User: The target is a PIN domain-containing protein, and the binder is a nanobody. Where do they meet?

Target: MKLTLKVETADTAYEVVTNLYVIILWERKYKRKASDMAAGIGVEDLAFMAYEASKLNKIVVPADFDSFVKGLTNIEVVDTEAVNPT

Starting nanobody: QVQLQESGGGLVQAGGSLRLTCALSERSINLLILGWFRQPPGKEREFVASLLPALDVSHYTDSVKGRFTISRDNAENTLYLQMNSLKTEDTAVYYCAALRVGRTGSASYYQYWGQGTQVTVSS

A model of the two together, with the target as the first chain:
């Protein structure tokens, strides 16, 4: 159960991977079931999961979510496991 | 450009079961939301079920909950709809559909569609 998210800001680009904990944080924050994401995922959903996943991976991010969002230039889902990395 | 092809439709008696299959050309279905829609005779296309494979979560319209199961096989790049306890009201052309998850995508707008397979439930 994971999404790989590519995060871009004016100064940097990196990838983070969600885990079950990040999904639970999302459910708590928005008072919604993870199954609702099967009906559609918005940009805020991707940004929130990327923000929390960034903190778990000790990537330097702004202290609050709104500041993180203001700094985003791009966010997208990527699949780095689809191709043999070698 | 994802290509989809449904199969497994047919004629079945009420109370029976049928399994629809959707073959996808996309090797990375974890980048997709996958869905089943249906168009009953003389009615508009309606949502049946959806799956976000990356998170292994699904969503169903109320009329099919407990009767239909959406699933996938990543190795075969295939989406399924298991339909149990079929009713005559389930008669429709069934379509599989896909939407890429991304920053610029229309979150509720499916971009790729199959050609449909007929399901007819007789009493």
């Amino acid at each position: 159960m994971k999404l790989t998210l590519k995060v871009e800001t004016a100064d940097t680009a990196y990838e983070v991977v969600t885990n079950l904990y990040v999904i639970i944080l999302w459910e708590r924050k928005y008072k919604r079931k993870a199954s609702d994401m099967a009906a559609g995922i918005g940009v805020e959903d991707l940004a929130f999961m990327a923000y929390e996943a960034s903190k778990l991976n000790k990537i330097v991010v702004p202290a609050d979510f709104d500041s993180f969002v203001k700094g985003l230039t791009n966010i997208e889902v990527v699949d780095t496991e689809a191709v043999n990395p070698t | 450009q994802v290509q989809l092809q449904e199969s497994g439709g047919g004629l079945v008696q009420a109370g029976g079961s049928l399994r629809l299959t959707c073959a996808l050309s996309e090797r990375s279905i974890n980048l997709l939301i996958l869905g089943w829609f249906r168009q009953p005779p003389g009615k508009e296309r309606e949502f049946v079920a959806s799956l976000l494979p990356a998170l292994d979560v699904s969503h169903y319209t109320d009329s099919v909950k407990g009767r239909f199961t959406i699933s996938r096989d990543n190795a075969e790049n295939t989406l399924y709809l298991q339909m149990n306890s079929l009713k005559t009201e389930d008669t429709a052309v069934y379509y599989c559909a896909a939407l890429r998850v991304g920053r610029t995508g229309s979150a509720s707008y499916y971009q790729y569609w199959g050609q449909g397979t007929q399901v007819t439930v007789s009493s």

Advisor: The site spans the target's Met1 to Leu3, a helix and loop from Ala34 to Ile41, and Val77 to Asp79. The binder's CDR2 covers the N-terminus and helix, while CDR1 reaches Asp79 and CDR3 meets Ile41 and Val77. Numbering is sequential along each chain. However plausible, all structures and binding effects here are computed, not measured.

User: What does the first trial, p.Leu55His with p.Arg103Thr, do to the nanobody?

Advisor: It ranks far lower, with no reliable pose. CDR2's Leu55 rests against target Met1, Lys2, Leu3, Ile23 and Met37, whereas CDR3's Arg103 only grazes the target. Polar histidine probably suits that greasy patch poorly, though neither replacement is isolated.

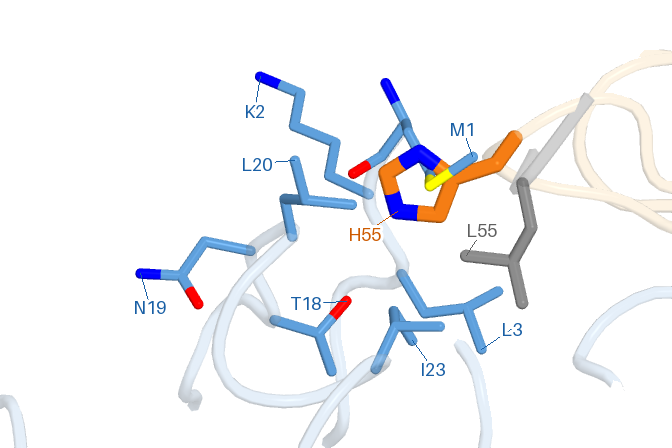
Binder p.Leu55His on the earlier pose near target Met1, Leu3 and Ile23, with the old side chain gray, the new orange and target residues blue. Only one of the repeated predictions is pictured each time, with dashes for its possible hydrogen bonds; a bond that most other predictions lack is treated as absent in the text.

User: What about p.Ser28Gly and p.Leu31Glu in CDR1?

Advisor: The rank is about level, so the start stays. Glycine gives up a hydrogen bond to target Asp79. Glutamate loses leucine's contact with target Val77 but bonds to the Asp79 backbone, perhaps compensating.

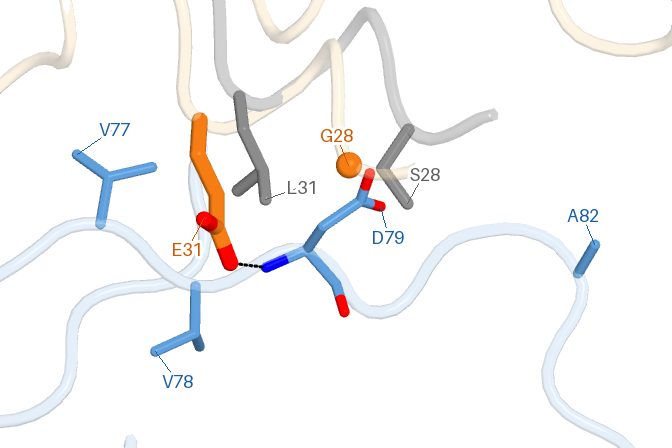
Binder p.Ser28Gly and p.Leu31Glu beside target Val77, Val78 and Asp79.

User: And p.Asn30Asp, p.Leu52Asp and p.Val101Asn?

Advisor: They rank far lower, and no dependable complex emerges. Binder Asn30 is peripheral, but Leu52 contacts target Met37, Ala38 and Ile41, and Val101 contacts target Ile41 and Val77. Burying charged or polar groups against those hydrophobic residues is probably costly.

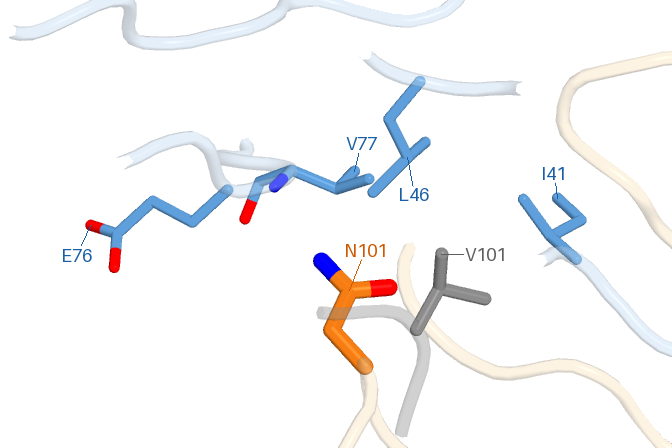
Binder p.Val101Asn on the earlier pose, near target Ile41, Leu46 and Val77.

User: How do p.Leu52Met and p.Tyr109Asp fare?

Advisor: This pair ranks higher and gives the new working design. Methionine, flexible and still hydrophobic, keeps leucine's contacts and also reaches target Leu3. Binder Asn30 gains a hydrogen bond to target Glu81. CDR3 position 109 has no lasting contact either way, though it may contribute.

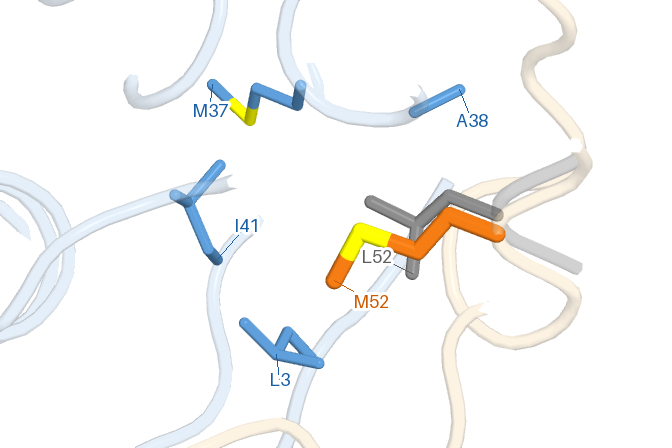
Binder p.Leu52Met among target Leu3, Met37, Ala38 and Ile41.

User: What comes of p.Asn30Ile, p.Ile33Ala and p.Leu55Thr?

Advisor: A far lower rank, without a trustworthy pose. Isoleucine cannot make Asn30's bond to target Glu81, alanine shrinks a lightly touching CDR1 side chain, and threonine may be too short and polar to cover target Met1, Lys2 and Ile23.

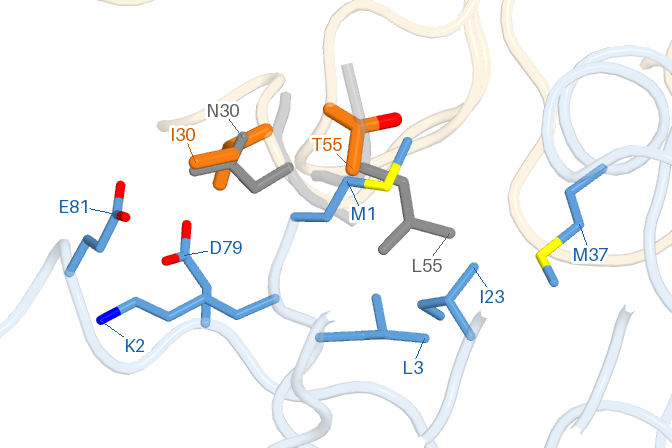
Binder p.Leu55Thr and p.Asn30Ile on the earlier pose, with target Met1, Ile23 and Glu81.

User: Suppose the trial is p.Ile33Leu, p.Ser50Thr and p.Leu51Ile.

Advisor: It ranks lower. At target Ala38, binder Leu33 makes closer contact, Thr50 keeps serine's hydrogen bond to the backbone, and position 51 stays marginal. However, the binder shifts, losing Asn30's bond to target Glu81 and Leu31's packing against target Val77 and Val78, which may explain the drop.

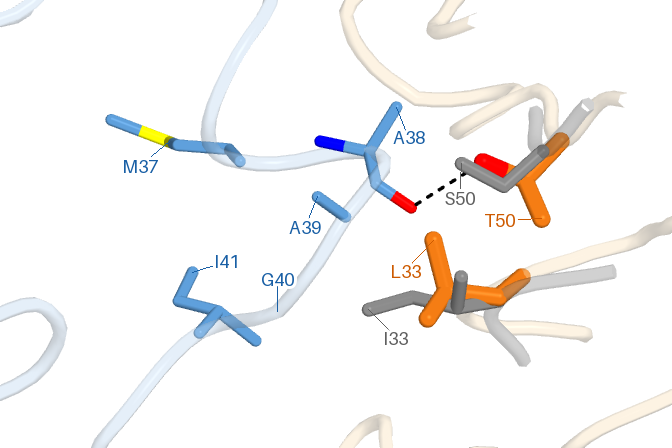
Binder p.Ile33Leu and p.Ser50Thr along target Met37 to Ile41.

User: What about p.Met52Pro, p.Arg103Trp and p.Tyr110Lys?

Advisor: These rank far lower, leaving the pose uncertain. Proline likely disrupts Met52's hydrophobic packing, and tryptophan cannot keep the salt bridge that Arg103 now makes with target Glu76. Binder Tyr110 only skims target Ala38.

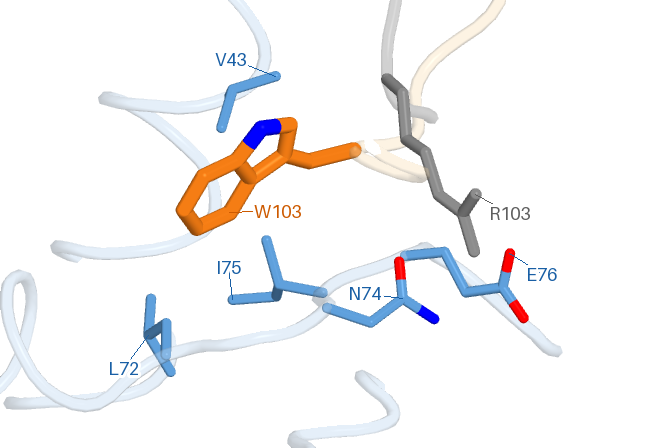
Binder p.Arg103Trp near target Val43, Asn74 and Glu76.

User: And p.Gly105Pro, p.Ser106Asp and p.Ala107Pro in CDR3?

Advisor: They rank higher and are all carried forward. Pro107 settles against target Gly40 and Ile41, where alanine has no stable contact, while Pro105 and Asp106 make none. Binder Val101 gains target Leu46, though Asn30 loses its bond to target Glu81. The prolines may stiffen the loop in a useful shape.

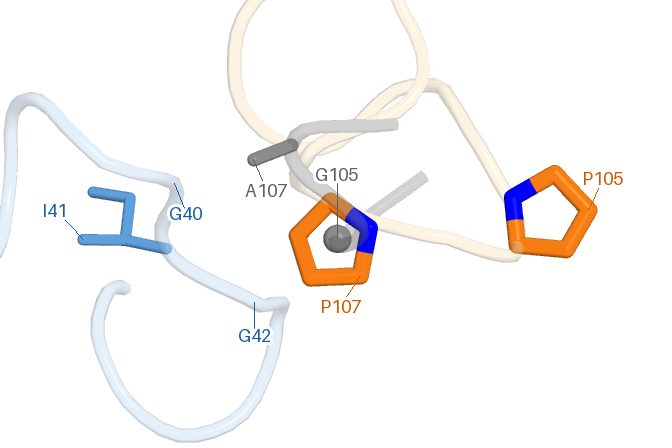
Binder p.Ala107Pro and p.Gly105Pro by target Gly40 to Gly42, with the old binder overlaid on the new pose.

User: How does p.Asn30Leu with p.Tyr110Arg compare?

Advisor: It ranks far lower, with no convincing placement. Binder Asn30 only brushes target Val77, Asp79 and Glu81, as Tyr110 does target Ala38. Such faint contacts don't explain the result.

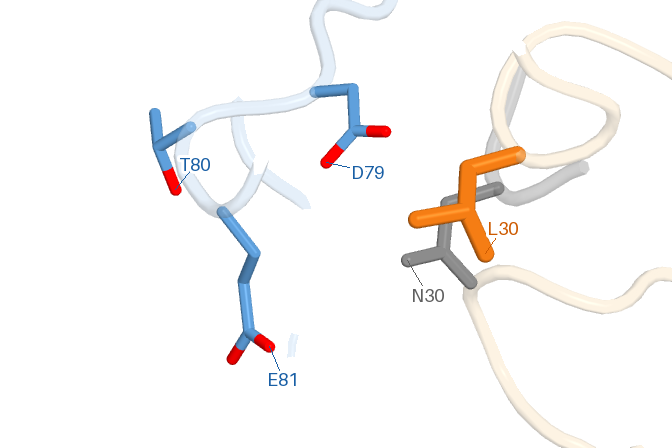
Binder p.Asn30Leu near target Asp79, Thr80 and Glu81.

User: And p.Asn30Phe with p.Leu51Tyr?

Advisor: That ranks lower. Phe30 lies more firmly against target Asp79 and Glu81, while position 51 stays marginal. Binder His59 and Arg72 gain polar contacts, but packing is lost between binder Ser28, Leu31 and Met52 and target Asp79, Val78 and Leu3, respectively. Those losses may outweigh the gains.

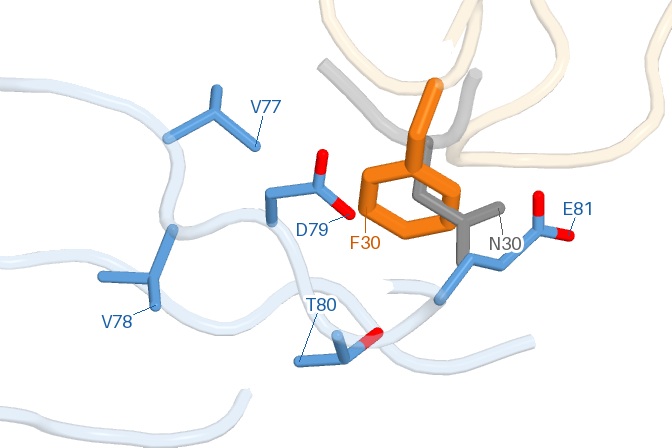
Binder p.Asn30Phe along target Val77 to Glu81.

User: What do p.Leu99Lys and p.Thr104Ser do?

Advisor: They rank higher and join the working design. Neither old CDR3 residue holds the target steadily. Now Lys99 hydrogen-bonds to the backbone of target Ala39, and Ser104 pairs backbone to backbone with target Ile41. Nearby packing is both gained and lost. The new bonds plausibly anchor CDR3, though the credit can't be divided.

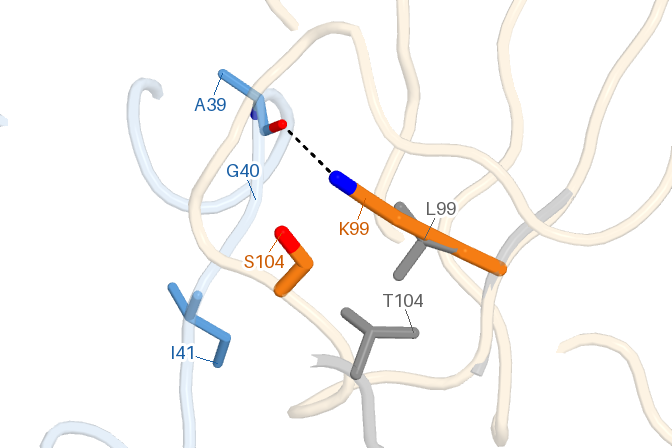
Binder p.Thr104Ser and p.Leu99Lys by target Ala39 to Ile41, with the old binder overlaid on the new pose.

User: What about p.Ile33Tyr and p.Val101Leu?

Advisor: The variant ranks far lower and has no settled pose. Binder Ile33 sits against target Gly40, and Val101 against target Ile41 and Val77. Both replacements add bulk, so crowding is a reasonable guess.

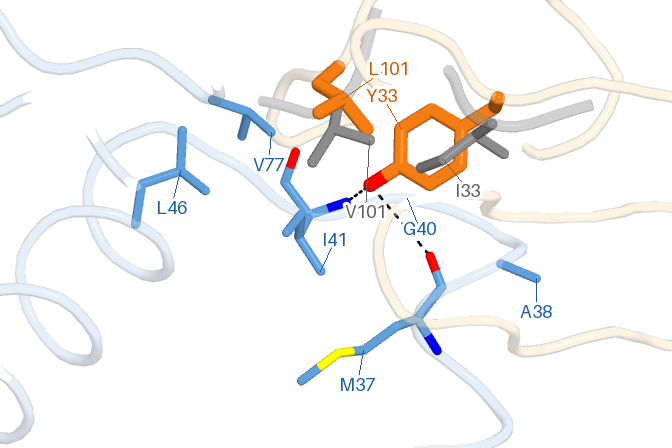
Binder p.Ile33Tyr and p.Val101Leu near target Gly40, Ile41 and Val77.

User: And p.Pro105Asn with p.Asp106Met?

Advisor: This ranks far lower. Pro105's packing against target Ile41 disappears, and neither new residue makes steady contact. Binder Lys99 loses its bond to target Ala39, and Ile33 and Leu55 lose some packing, suggesting that this loop's shape supports the wider interface.

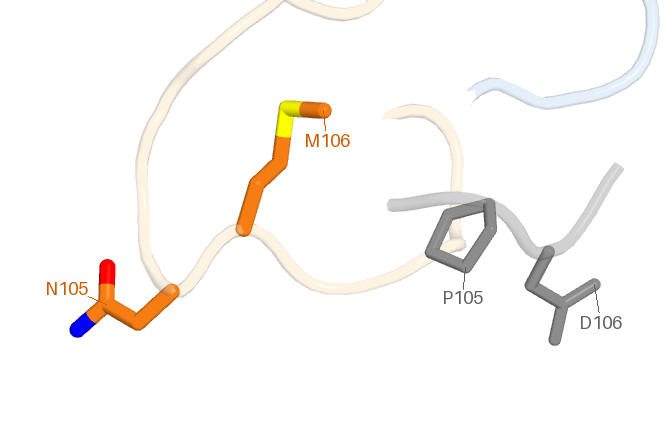
Binder p.Pro105Asn and p.Asp106Met, with the old binder overlaid on the new pose.

User: How do p.Ile29Leu, p.Leu31Asn and p.Ser58Thr fare?

Advisor: The rank hardly moves, so they are not kept. Asn31 retains target Val77 but lets go of Val78 and Asp79, while binder Leu29 and Thr58 touch only lightly. Packing gained and lost elsewhere may balance out.

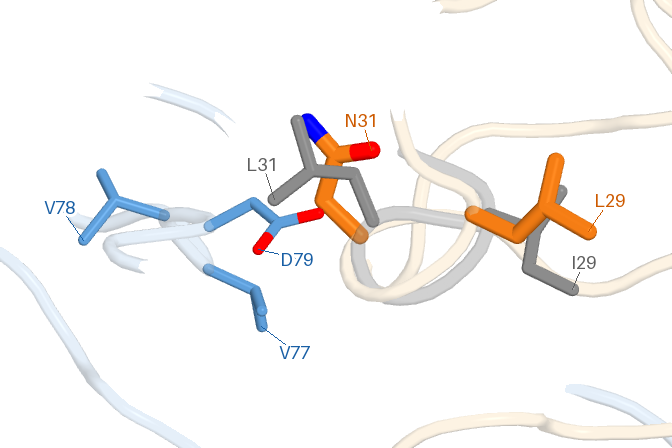
Binder p.Leu31Asn and p.Ile29Leu beside target Val77 to Asp79.

User: What follows from p.Ser28Tyr, p.Leu31Phe and p.Ser104Phe?

Advisor: A far lower rank. The rings all find packing, but the serines' hydrogen bonds to target Asp79 and Ile41 vanish, as does position 31's contact with target Val78. Binder Leu55, Val57 and Pro105 also lose contacts. New bonds from binder Asn30 to target Asp79 apparently cannot compensate.

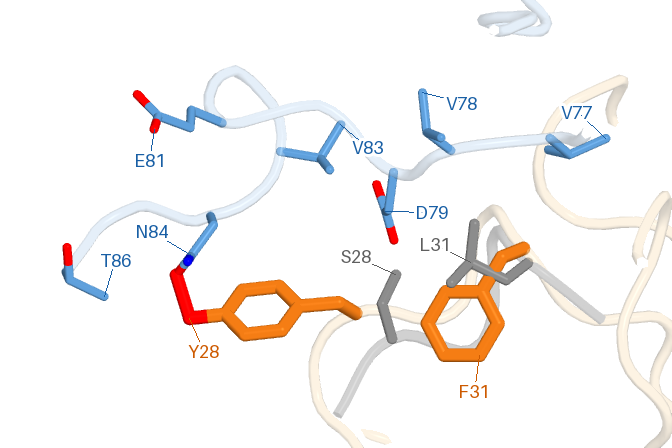
Binder p.Ser28Tyr and p.Leu31Phe near target Val77, Asp79 and Glu81.

User: And p.Ser50Leu with p.Asp106Asn?

Advisor: They rank far lower, with no reliable docking. Leucine is larger and lacks the hydroxyl that Ser50 offers to the backbone of target Ala38. That seems the likelier cause, since Asp106 only grazes target Ala39, but an effect on CDR3 shape remains possible.

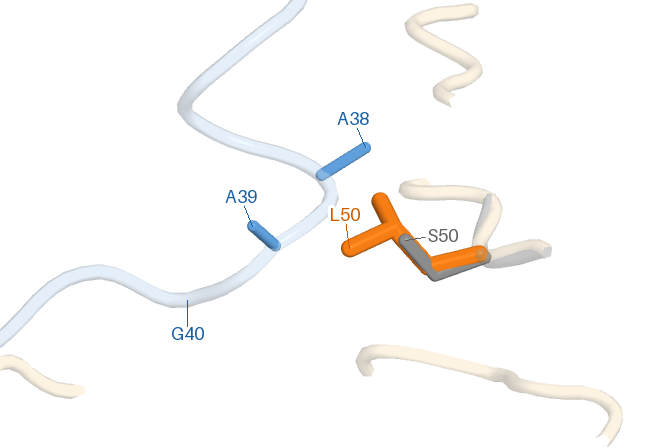
Binder p.Ser50Leu on the earlier pose, beside target Ala38 to Gly40.

User: What about p.Ser58Thr, p.Arg103Phe and p.Ser108Tyr?

Advisor: Together they rank higher and are kept. Before and after, binder position 58 merely brushes target Ser35 and Ala38, 103 brushes target Ile41, and 108 has no stable contact. Binder Leu55 even loses target Ile23, so the contacts leave this gain unexplained.

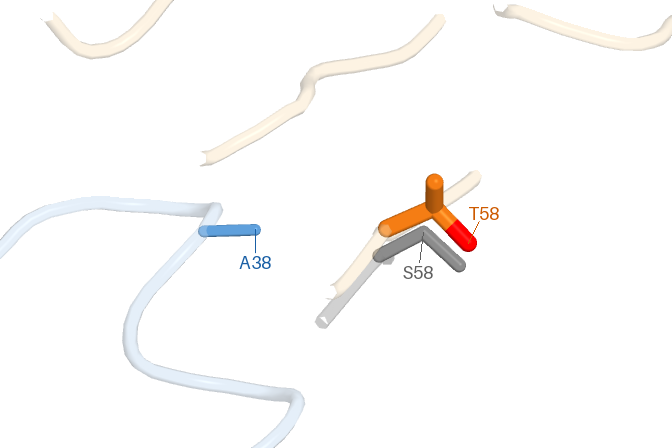
Binder p.Ser58Thr near target Ala38.

User: Which design is best overall?

Advisor: The working design from that trial, which ranks far higher than the start and has a confidently predicted interface. It carries p.Leu52Met, p.Ser58Thr, p.Leu99Lys, p.Arg103Phe, p.Thr104Ser, p.Gly105Pro, p.Ser106Asp, p.Ala107Pro, p.Ser108Tyr and p.Tyr109Asp.

Final nanobody: QVQLQESGGGLVQAGGSLRLTCALSERSINLLILGWFRQPPGKEREFVASLMPALDVTHYTDSVKGRFTISRDNAENTLYLQMNSLKTEDTAVYYCAAKRVGFSPDPYDYQYWGQGTQVTVSS

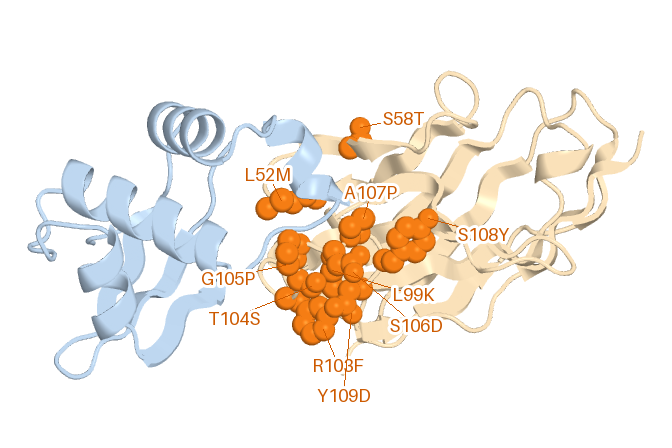
The whole final complex, with the target pale blue, the binder pale orange and side chains that differ from the start as orange spheres.

User: So what does this target want from a binder?

Advisor: The predictions favor fitted hydrophobic side chains: binder Met52 and Leu55 around target Leu3, Ile33 against target Gly40, and Val101 against target Ile41 and Val77. They also favor hydrogen bonds to the target's backbone, from a small Ser50 to Ala38, from Lys99 to Ala39, and from the main chain of Gly102 and Ser104 to Ile41, perhaps supported by prolines at binder positions 105 and 107. Binder positions 28 and 31 appear to tolerate smaller or polar residues.

Because the replacements come in groups, individual warnings are inferences. The predictions argue against polar residues at binder positions 52, 55 and 101, proline at 52, extra bulk at 33, 50 and 101, aromatic rings at 28, 31 and 104, hydrophobic residues at 30, and positive charge at 110.